# Substitutions in an antibody Fv directed at a PqqD family protein

Target, a PqqD family protein from Chromatiales: MCMPLSPSTLLQLHTDIRQTRVSDEGIILRQEDGEILVVNEVAIRFVELIDGNRNLDELTDILLQEYKVDRSTLADDLAEYASELISHNVLSITAS

Starting antibody Fv: VH: EVQLVESGGGLVKPGGSLKLSCAASGFSFAIYDMSWVRQTPEKRLEWVAMIRAVSGNTYYPDSVKGRFTISRDNAKNTLYLQMSSLRSEDTAMYYCARIFMNDPFDYWGQGTLVTVSS VL: DIQMTQSPASQSASLGESVTITCLASQTIFSILAWYQQKPGKSPQLLIYAASYLADGVPSRFSGSGSGTKFSFKISSLQAEDFVSYYCQQGLFSRFTFGGGTKLEIK

Computed backbone of the complex, before any changes:
Amino acid sequence: MCMPLSPSTLLQLHTDIRQTRVSDEGIILRQEDGEILVVNEVAIRFVELIDGNRNLDELTDILLQEYKVDRSTLADDLAEYASELISHNVLSITAS
Amino acid sequence: EVQLVESGGGLVKPGGSLKLSCAASGFSFAIYDMSWVRQTPEKRLEWVAMIRAVSGNTYYPDSVKGRFTISRDNAKNTLYLQMSSLRSEDTAMYYCARIFMNDPFDYWGQGTLVTVSS
Amino acid sequence: DIQMTQSPASQSASLGESVTITCLASQTIFSILAWYQQKPGKSPQLLIYAASYLADGVPSRFSGSGSGTKFSFKISSLQAEDFVSYYCQQGLFSRFTFGGGTKLEIK
């Protein structure tokens, strides 16, 4: 990881991103280059919750209501999810 | 630190059964899809089973479908592989592996050896 | 299922040289391809995912490229620890298949 994410980091989807669910997978389309990412149910749920007004802490708190996991471990996992999606040009950081 | 530790391998006769376990730590096991991958004596890598974290859906290649069952216990952070009707071609090192966001296996255990022999 | 044809099966090279290993998929897998290194007696380790992304901690002398059906893996400036085995793997639709492997041997 080249850029550490803090819990207060705000995230937004790039405007060319479309996402949908197919069976137990998520499909993320980058419209500008036509690339497709196939992600799991947790990753697509994470993307669905990104509205431009939530930071990583807020996203973690929402997902804690949906999954029975330890908060500190989930926070680390979601920071890794966000960093990966940024590297794929699915997400970007907005000013906090 | 992510750790995956397999156990339960051993020597079994053809037609027999064996149950493998994989103890997981260092990550939110309940939100990660998990898989078993085996390596034959000829060093070929073969995917054996996958289980989704949320839906619980399971997937198998034709070579083991109907004979192997993957399962998980999220309260115990443990992945299982129940093997039955074992054949000599099932002889392999069996690895537990993690799937990150539907990407291929980013962490592997050390493996547990299964030998199917008369 | 999608067949992965990996070549060569073995390759000799000297320290400091570069090598390229290829994998061909029987149908498009977009960029859903990984490369693994396996040292003798050890489990495989992920080097590259999504065709071209380096896994954490992997030296930059390793690289991957390609999309669709043809994929390349390159090691630049070979070091002694690189003379081990390598595998490609496709993961489209959660049905995974591996290439046959490449053993890299020092000349």
């Amino acid at each position: 990881m080249c850029m550490p994410l803090s819990p207060s980091t705000l995230l937004q989807l790039h405007t060319d991103i479309r996402q949908t669910r197919v069976s137990d997978e998520g499909i993320i389309l980058r419209q500008e280059d036509g690339e497709i990412l196939v992600v799991n149910e947790v990753a697509i749920r994470f993307v669905e919750l990104i509205d431009g007004n939530r930071n990583l802490d807020e996203l973690t708190d929402i997902l804690l209501q949906e999954y029975k996991v330890d908060r500190s471990t989930l926070a680390d996992d979601l920071a890794e999810y966000a960093s990966e999606l940024i590297s794929h040009n699915v997400l970007s950081i907005t000013a906090s | 630190e992510v750790q995956l530790v397999e156990s339960g391998g051993g020597l079994v006769k053809p037609g027999g059964s064996l149950k493998l376990s994989c103890a997981a730590s260092g990550f939110s096991f309940a939100i990660y899809d998990m898989s078993w991958v085996r390596q034959t004596p000829e060093k070929r890598l073969e995917w054996v089973a996958m289980i989704r974290a949320v839906s619980g859906n399971t997937y198998y290649p034709d070579s083991v479908k109907g004979r192997f069952t993957i399962s998980r216990d999220n309260a115990k952070n443990t992945l299982y592989l129940q093997m039955s009707s074992l054949r000599s071609e099932d002889t392999a090192m069996y690895y537990c592996a993690r799937i990150f966001m539907n990407d291929p296996f980013d962490y592997w255990g050390q493996g547990t050896l299964v030998t199917v022999s008369s | 299922d999608i067949q992965m044809t990996q070549s060569p099966a073995s390759q000799s090279a000297s320290l400091g040289e570069s090598v390229t290993i290829t994998c061909l998929a029987s149908q498009t897998i977009f960029s859903i391809l990984a490369w693994y290194q396996q040292k003798p007696g050890k489990s495989p380790q992920l080097l590259i995912y999504a065709a071209s992304y380096l896994a954490d901690g992997v030296p930059s002398r390793f690289s991957g490229s390609g999309s669709g059906t043809k994929f390349s893996f390159k090691i630049s400036s070979l070091q002694a620890e690189d003379f081990v085995s390598y595998y490609c793997q496709q993961g489209l639709f959660s049905r995974f298949t591996f290439g046959g492997g490449t053993k890299l041997e020092i000349k």

The site on the target combined exposed hydrophobic side chains with many acidic ones. In the starting model, CDR-H1 lay against target Val42, Tyr67 and Val69 and hydrogen-bonded to Asp77. CDR-H2 faced target Asp24, Glu25 and Glu41, while CDR-H3 covered a helical surface around Tyr81, Glu84 and Leu85 and reached the strand carrying Val38 and Val39. VL added contacts with target Glu25, Ile36, Val38, Glu84 and His88.

All structures and binding outcomes here are predictions, with no experimental measurements behind them. Antibody residues are labelled VH or VL and numbered sequentially along each chain, not by an antibody numbering scheme. Each mutant was built from and compared with the parent, meaning the best design up to that point.

## VH Asp33→Asn

Substituting VH Asp33→Asn in CDR-H1 made predicted binding much weaker. The aspartate had only grazed target Asn40, whereas the asparagine lay against target Glu80 with the Fv docked differently. Removing a negative charge might seem suitable near an acidic surface, but the altered docking prevented a simple local explanation. The starting design remained the parent.

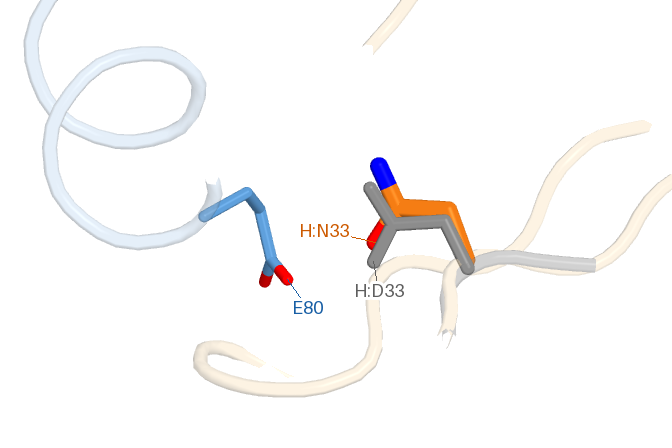
VH Asp33→Asn near target Glu80, with the old binder laid onto the new pose, the old side chain in gray, the new one in orange and the target residue in blue. Throughout, dashed lines are the polar contacts of just the one model drawn; the description keeps to bonds found in a majority of the models.

## VH Ile31→Leu

The CDR-H1 mutant VH Ile31→Leu was a poorer predicted binder and was dropped. Leucine retained the packing against target Val42 and Tyr67 and also reached Val69. Since the two side chains are isomers, this hydrophobic patch was probably sensitive to shape, and touching more of it did not ensure a better fit.

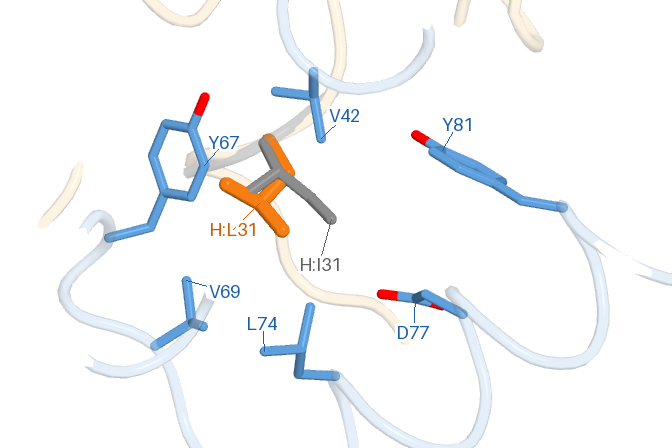
VH Ile31→Leu among target Val42, Tyr67, Val69 and Leu74.

## VH Ile31→Phe and VH Phe100→Leu

With VH Ile31→Phe in CDR-H1 and VH Phe100→Leu in CDR-H3, the Fv was far less likely to bind, by the model. The new phenylalanine reached beyond target Val42 and Tyr67 to Val69 and Leu74, and its backbone hydrogen-bonded to Asn40. The leucine, however, lost the old ring's packing on target Glu80, Tyr81 and Glu84. VH Ser28, Ser55 and Asn102 also lost contacts, suggesting a wider disturbance that either substitution could have caused. Neither was kept.

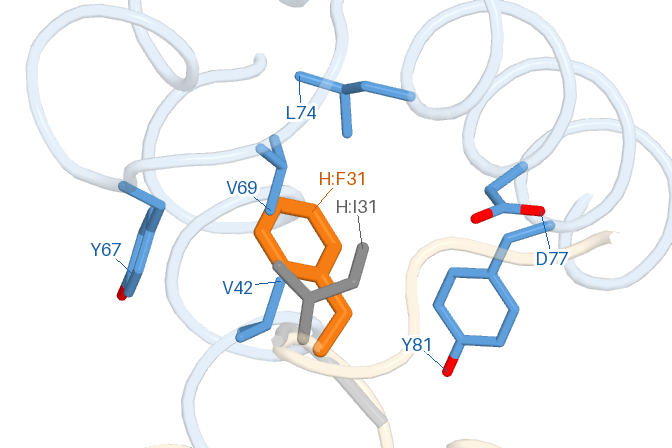
VH Ile31→Phe with target Val42, Tyr67, Val69 and Leu74.

## VH Asn57→Asp and VH Asn102→Met

Pairing VH Asn57→Asp in CDR-H2 with VH Asn102→Met in CDR-H3 gave a much poorer predicted binder, and the parent stood. At VH 57, a hydrogen bond to target Asp24 gave way to a close approach of two negative charges. At VH 102, methionine lay against target Leu37 and His88, abandoning the hydrogen bond to Glu25 and the packing on Val38 and Val39. Both substitutions removed a donor from an acidic partner, so both plausibly contributed.

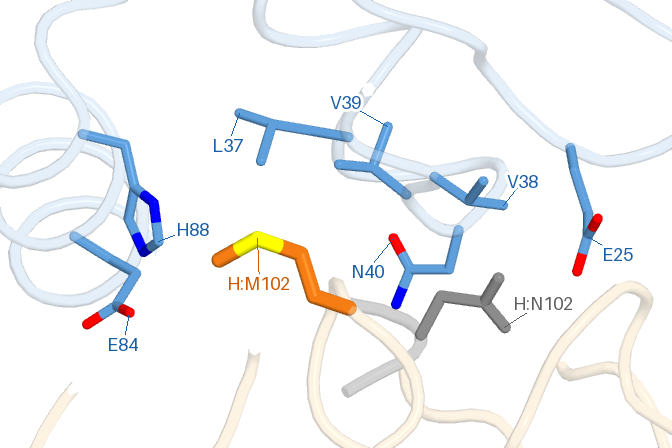
VH Asn102→Met with target Glu25, Leu37, Val38, Val39 and His88.

## VL Ser94→Gly

After VL Ser94→Gly in CDR-L3, predicted binding was stronger. Serine had hydrogen-bonded to target Glu25, and glycine engaged the same residue through its backbone, so the hydroxyl appeared dispensable. Elsewhere, VH Asp103 no longer sat close to target Glu84, which may have eased repulsion. This mutant became the parent.

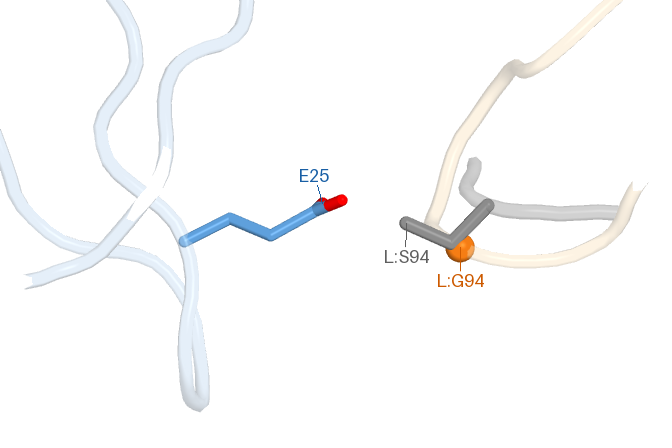
VL Ser94→Gly beside target Glu25.

## VH Ser55→Asn and VL Phe93→Ile

Together, VH Ser55→Asn in CDR-H2 and VL Phe93→Ile in CDR-L3 left predicted binding about the same. Hydrogen bonding at VH 55 switched from target Glu41 to Asp24, and VL 93 lost its faint contact with target Glu25. VL Arg95 gained a salt bridge to that glutamate, while VH Arg52 stopped packing against it and VH Asn57 lost its bond to target Asp24. Gains and losses may have cancelled, and the parent was retained.

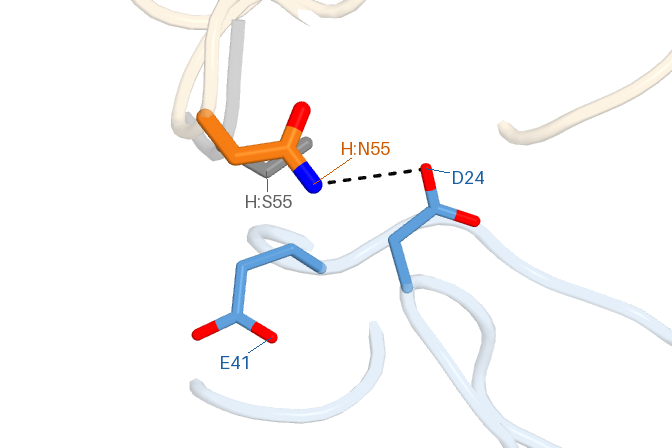
VH Ser55→Asn with target Asp24 and Glu41.

## VH Ile99→Gly and VL Gly94→Asn

The mutant carrying VH Ile99→Gly in CDR-H3 and VL Gly94→Asn in CDR-L3 was about as likely to bind as the parent, by the model. VH 99 went from no stable contact to brushing target Asn40. VL 94 exchanged its backbone hydrogen bond to target Glu25 for marginal contact with Asp24 and Glu25. VH Asp33 gained packing on target Asn40, and VH Phe100 lost its packing on target Glu80. The trade appeared even, and neither substitution was adopted.

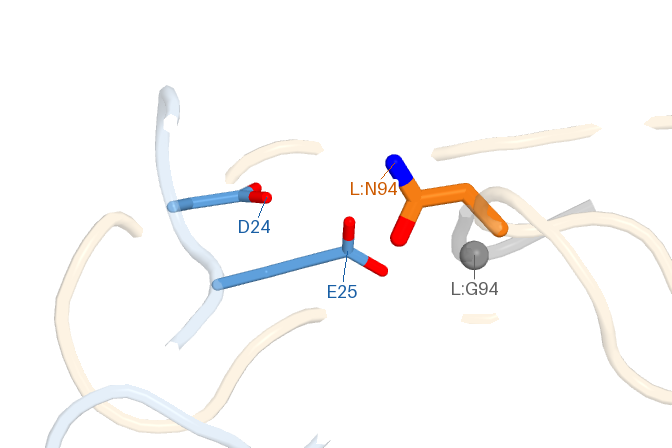
VL Gly94→Asn near target Asp24 and Glu25.

## VH Ser28→Asn and VH Ile31→Val

Two CDR-H1 substitutions, VH Ser28→Asn and VH Ile31→Val, greatly weakened predicted binding and were discarded. Serine had hydrogen-bonded to the backbone of target Leu74 and held Asp77 through both its side chain and its backbone. Asparagine still touched target Val69 and bonded to Asp77, and it reached Thr73, but the bonds involving either backbone disappeared. Valine kept isoleucine's partners, while VH Tyr32 lost its packing on target Tyr81. This mutant alone could not apportion the loss.

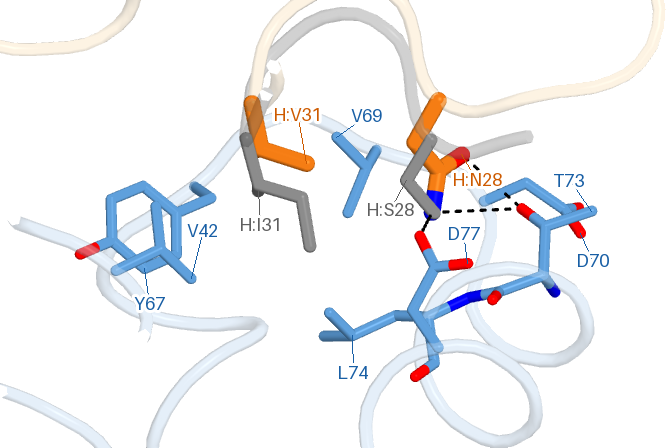
VH Ser28→Asn and VH Ile31→Val with target Val42, Tyr67, Val69, Thr73, Leu74 and Asp77.

## VL Phe30→Tyr

VL Phe30→Tyr in CDR-L1 produced neither a better nor a poorer predicted binder. Phenylalanine had rested on target Ile36, whereas the more polar tyrosine found no lasting partner. That hydrophobic contact therefore seemed to contribute little. The parent kept its phenylalanine.

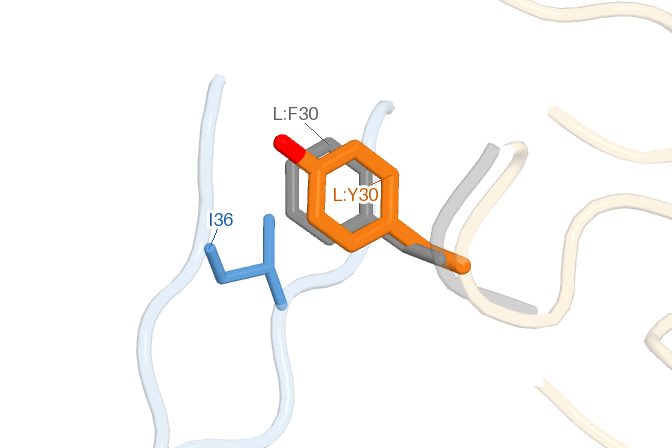
VL Phe30→Tyr near target Ile36.

## VL Phe93→Leu

With VL Phe93→Leu in CDR-L3, predicted binding was essentially unchanged. Both side chains only skimmed target Glu25, suggesting that the aromatic ring did little at the interface. VH Asp33 gained packing against target Asn40 without evident benefit, and the substitution was not carried forward.

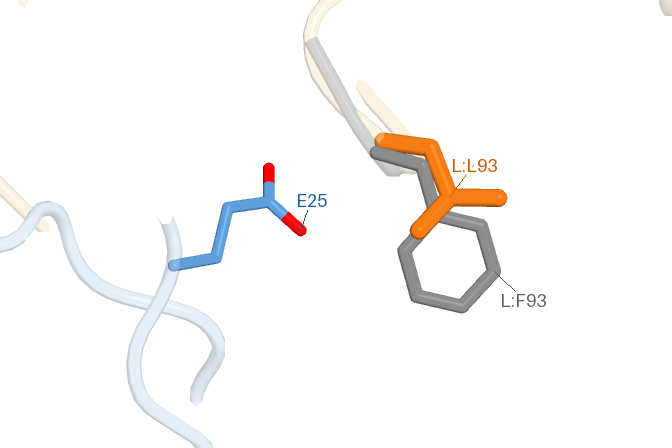
VL Phe93→Leu beside target Glu25.

## VH Tyr59→Leu

The CDR-H2 mutant VH Tyr59→Leu roughly matched the parent as a predicted binder and did not replace it. Tyrosine had packed against target Asp24 and hydrogen-bonded to it, and leucine did neither. VH Ser55 now packed on that aspartate, and its other CDR-H2 partners may have made the tyrosine redundant.

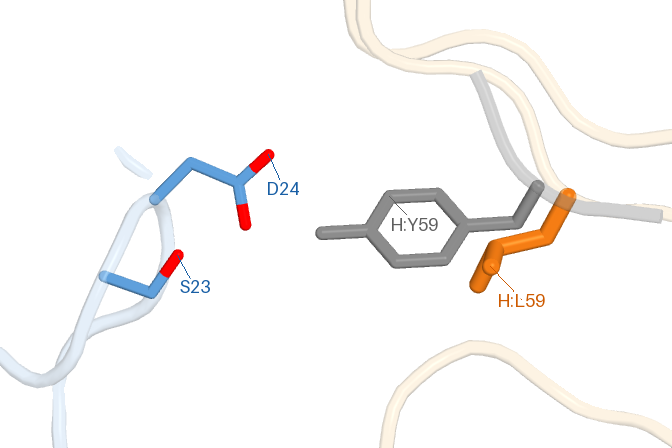
VH Tyr59→Leu with target Ser23 and Asp24.

## VH Ser55→Gly

Substituting VH Ser55→Gly in CDR-H2 made no appreciable difference to predicted binding. Serine's side-chain and backbone hydrogen bonds to target Glu41 were lost, while VH Asp33 gained packing and a hydrogen bond with target Asn40. Either the new contacts compensated or the old ones were worth little, as is common for polar groups that water can also satisfy. Serine was retained.

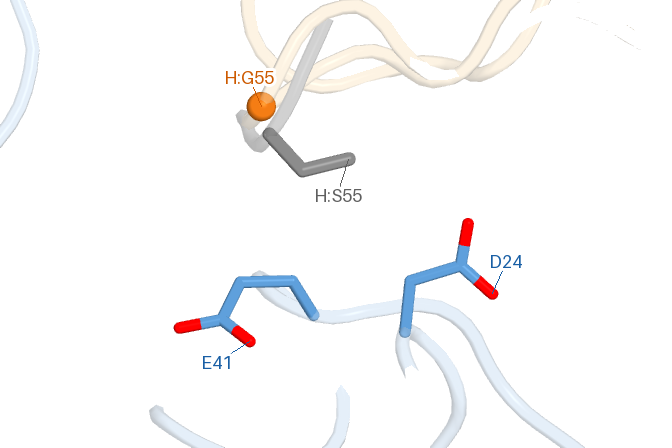
VH Ser55→Gly near target Asp24 and Glu41.

## VH Ile31→Val

On its own, VH Ile31→Val in CDR-H1 made the Fv much less likely to bind, by the model. Both residues packed on target Val42 and Tyr67, so the contact partners did not explain the loss. Valine is one carbon smaller and may have filled the patch less completely. Taken with the leucine and phenylalanine mutants, this suggested a need for both the size and the shape of isoleucine, which stayed. Valine could also have accounted for the earlier loss alongside VH Ser28→Asn.

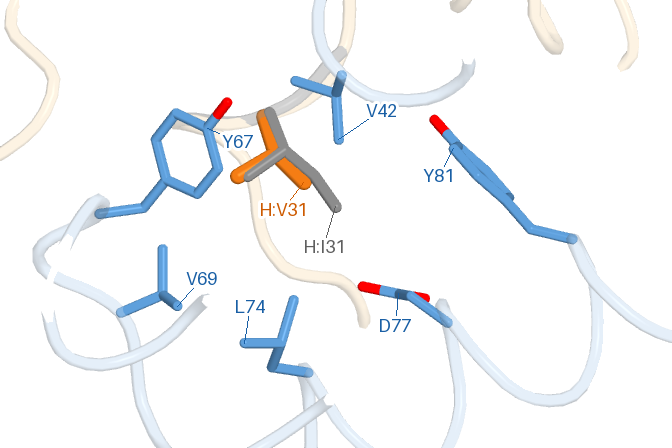
VH Ile31→Val among target Val42, Tyr67, Val69 and Leu74.

## VH Asp106→Asn and VL Phe93→Asn

Combining VH Asp106→Asn in CDR-H3 with VL Phe93→Asn in CDR-L3 yielded a better predicted binder. Local contacts offered little explanation: VH 106 had no stable target partner before or after, and VL 93 still only grazed target Glu25. Elsewhere, VL Tyr53 gained a hydrogen bond to target Glu35. Less negative charge and a more polar loop may have suited the acidic surface, but the two effects were not separated. Both substitutions entered the parent.

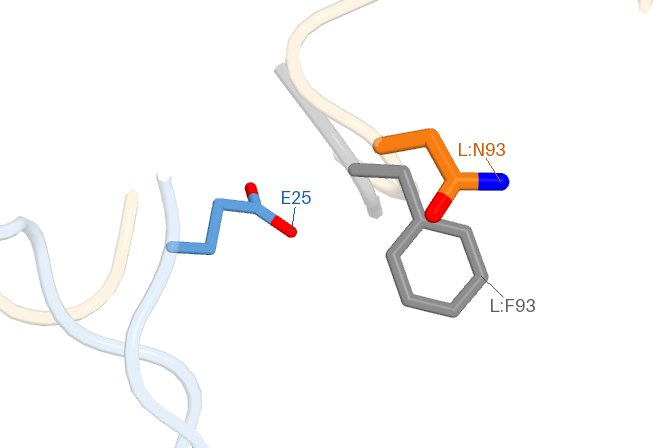
VL Phe93→Asn beside target Glu25.

## VH Tyr32→Trp and VL Tyr49→Trp

When VH Tyr32→Trp in CDR-H1 accompanied the framework substitution VL Tyr49→Trp, predicted binding was weaker. VH Trp32 reproduced tyrosine's hydrogen bond to target Asp77 and its packing on Asp77 and Tyr81. VL Trp49 lay against target Glu84 and His88 but lacked tyrosine's hydrogen bond to Glu84. That missing bond, or the added bulk at either position, could have been responsible. Both tyrosines were kept.

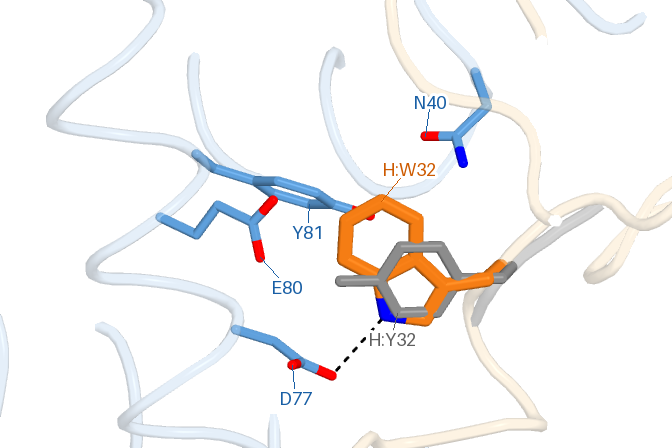
VH Tyr32→Trp with target Asn40, Asp77, Glu80 and Tyr81.

## VH Ser28→Tyr and VH Tyr32→Ala

The CDR-H1 pair VH Ser28→Tyr and VH Tyr32→Ala gave a far poorer predicted binder and was rejected. The Fv could not be placed reliably on the target, so its new contacts were uncertain. In the parent, both residues had hydrogen-bonded to target Asp77, with serine also engaging Val69 and Leu74 and tyrosine resting on Tyr81. Enlarging one and truncating the other probably dismantled this arrangement.

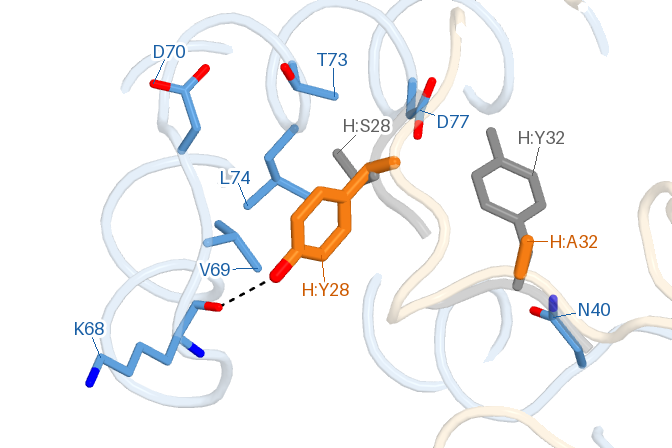
VH Ser28→Tyr and VH Tyr32→Ala with target Val69, Thr73, Leu74 and Asp77.

## VH Arg52→Gly and VL Tyr53→Ser

With VH Arg52→Gly in CDR-H2 and VL Tyr53→Ser in CDR-L2, predicted binding became far weaker. Glycine eliminated arginine's packing and salt bridges with target Asp24 and Glu25. Serine lost tyrosine's hydrogen bond to target Glu35 and scarcely reached His88, where the ring had packed. A new hydrogen bond from VH Asp33 to target Asn40 did not compensate. Losing the positive charge was a plausible cause, although it was not tested alone, and the parent stood.

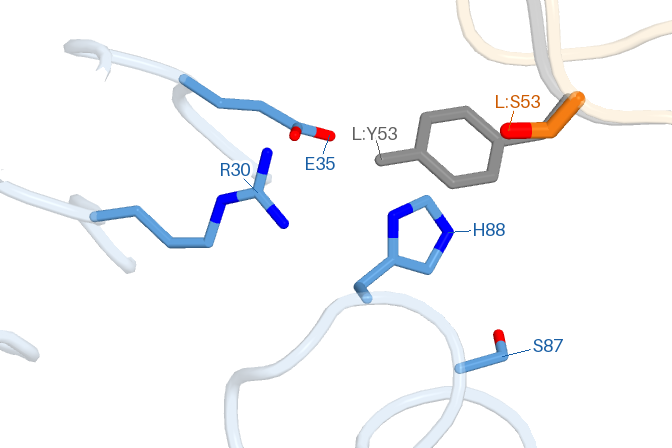
VL Tyr53→Ser with target Arg30, Glu35, Ser87 and His88.

## VH Met101→Ile and VH Asp103→Asn

The CDR-H3 mutant carrying VH Met101→Ile and VH Asp103→Asn was more likely to bind, by the model. Isoleucine preserved methionine's packing on target Val39, Tyr81, Glu84 and Leu85 with a less flexible side chain. The aspartate had sat near the like charge of target Glu25, whereas asparagine hydrogen-bonded to it. VL Phe30 regained packing on target Ile36 and VL Tyr49 bonded to target His88, while VL Tyr53 lost its bond to target Glu35. Turning repulsion into a hydrogen bond was a reasonable explanation, though neither substitution was isolated. Both were carried forward.

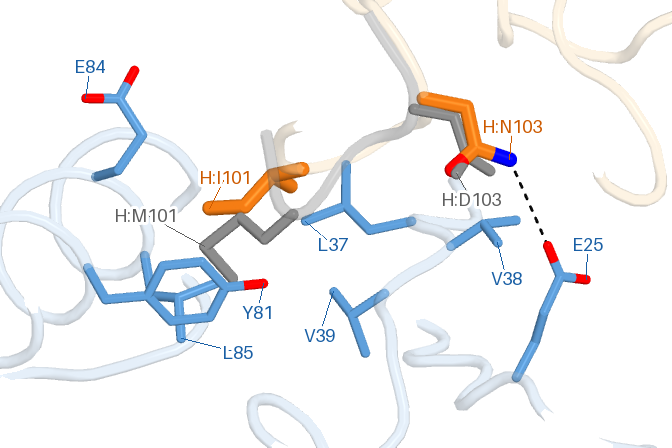
VH Met101→Ile and VH Asp103→Asn with target Glu25, Val39, Tyr81, Glu84 and Leu85.

## The resulting Fv

The best design overall: VH: EVQLVESGGGLVKPGGSLKLSCAASGFSFAIYDMSWVRQTPEKRLEWVAMIRAVSGNTYYPDSVKGRFTISRDNAKNTLYLQMSSLRSEDTAMYYCARIFINNPFNYWGQGTLVTVSS VL: DIQMTQSPASQSASLGESVTITCLASQTIFSILAWYQQKPGKSPQLLIYAASYLADGVPSRFSGSGSGTKFSFKISSLQAEDFVSYYCQQGLNGRFTFGGGTKLEIK

This Fv carried VH Met101→Ile, Asp103→Asn and Asp106→Asn, together with VL Phe93→Asn and Ser94→Gly. It was a far better predicted binder than the starting design, and its interface was modelled with confidence.

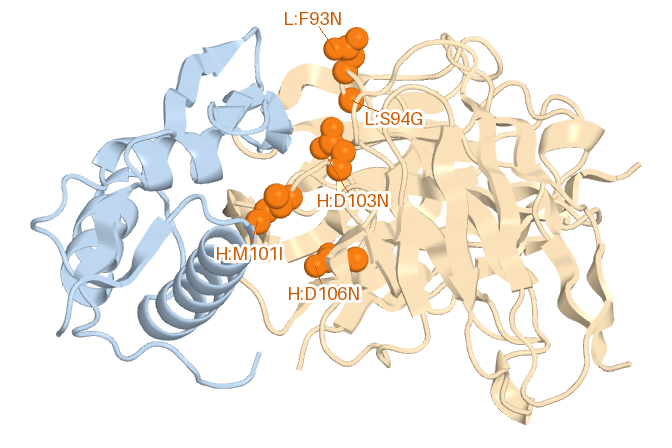
The whole final complex, with the target in pale blue, the binder in pale orange and the side chains that differ from the start as orange spheres.

## What this target wants from a binder

The predictions favor closely fitted hydrophobic side chains surrounded by partners for the target's acidic groups. The clearest preference was for isoleucine at VH 31, against target Val42 and Tyr67. The best design also placed an aromatic ring at VH 100 and an aliphatic side chain at VH 101 around target Tyr81, while VH Asn102 hydrogen-bonded to the backbone of target Val38.

Around these patches, the predictions favor hydrogen-bond donors and a well-placed positive charge: VH Ser28 and Tyr32 for target Asp77, VH Arg52 for target Asp24 and Glu25, VH Asn103 for target Glu25, and VL Tyr49 and Tyr53 around target Glu84 and His88. These preferences came from paired substitutions and are individually less certain, as are those for asparagine at VH 106 and VL 93. Glycine was favored over serine at VL 94, while VH 55, VH 59, VL 30 and VL 93 tolerated change.

The predictions argue against reshaping VH Ile31, stripping partners from target Asp77 or the Asp24 and Glu25 pair, and placing carboxylates beside the target's own. Acidic residues still need to be judged one at a time: VH Asp103 and Asp106 became asparagine in improved mutants, but the same substitution at VH Asp33 changed the docking and greatly weakened predicted binding.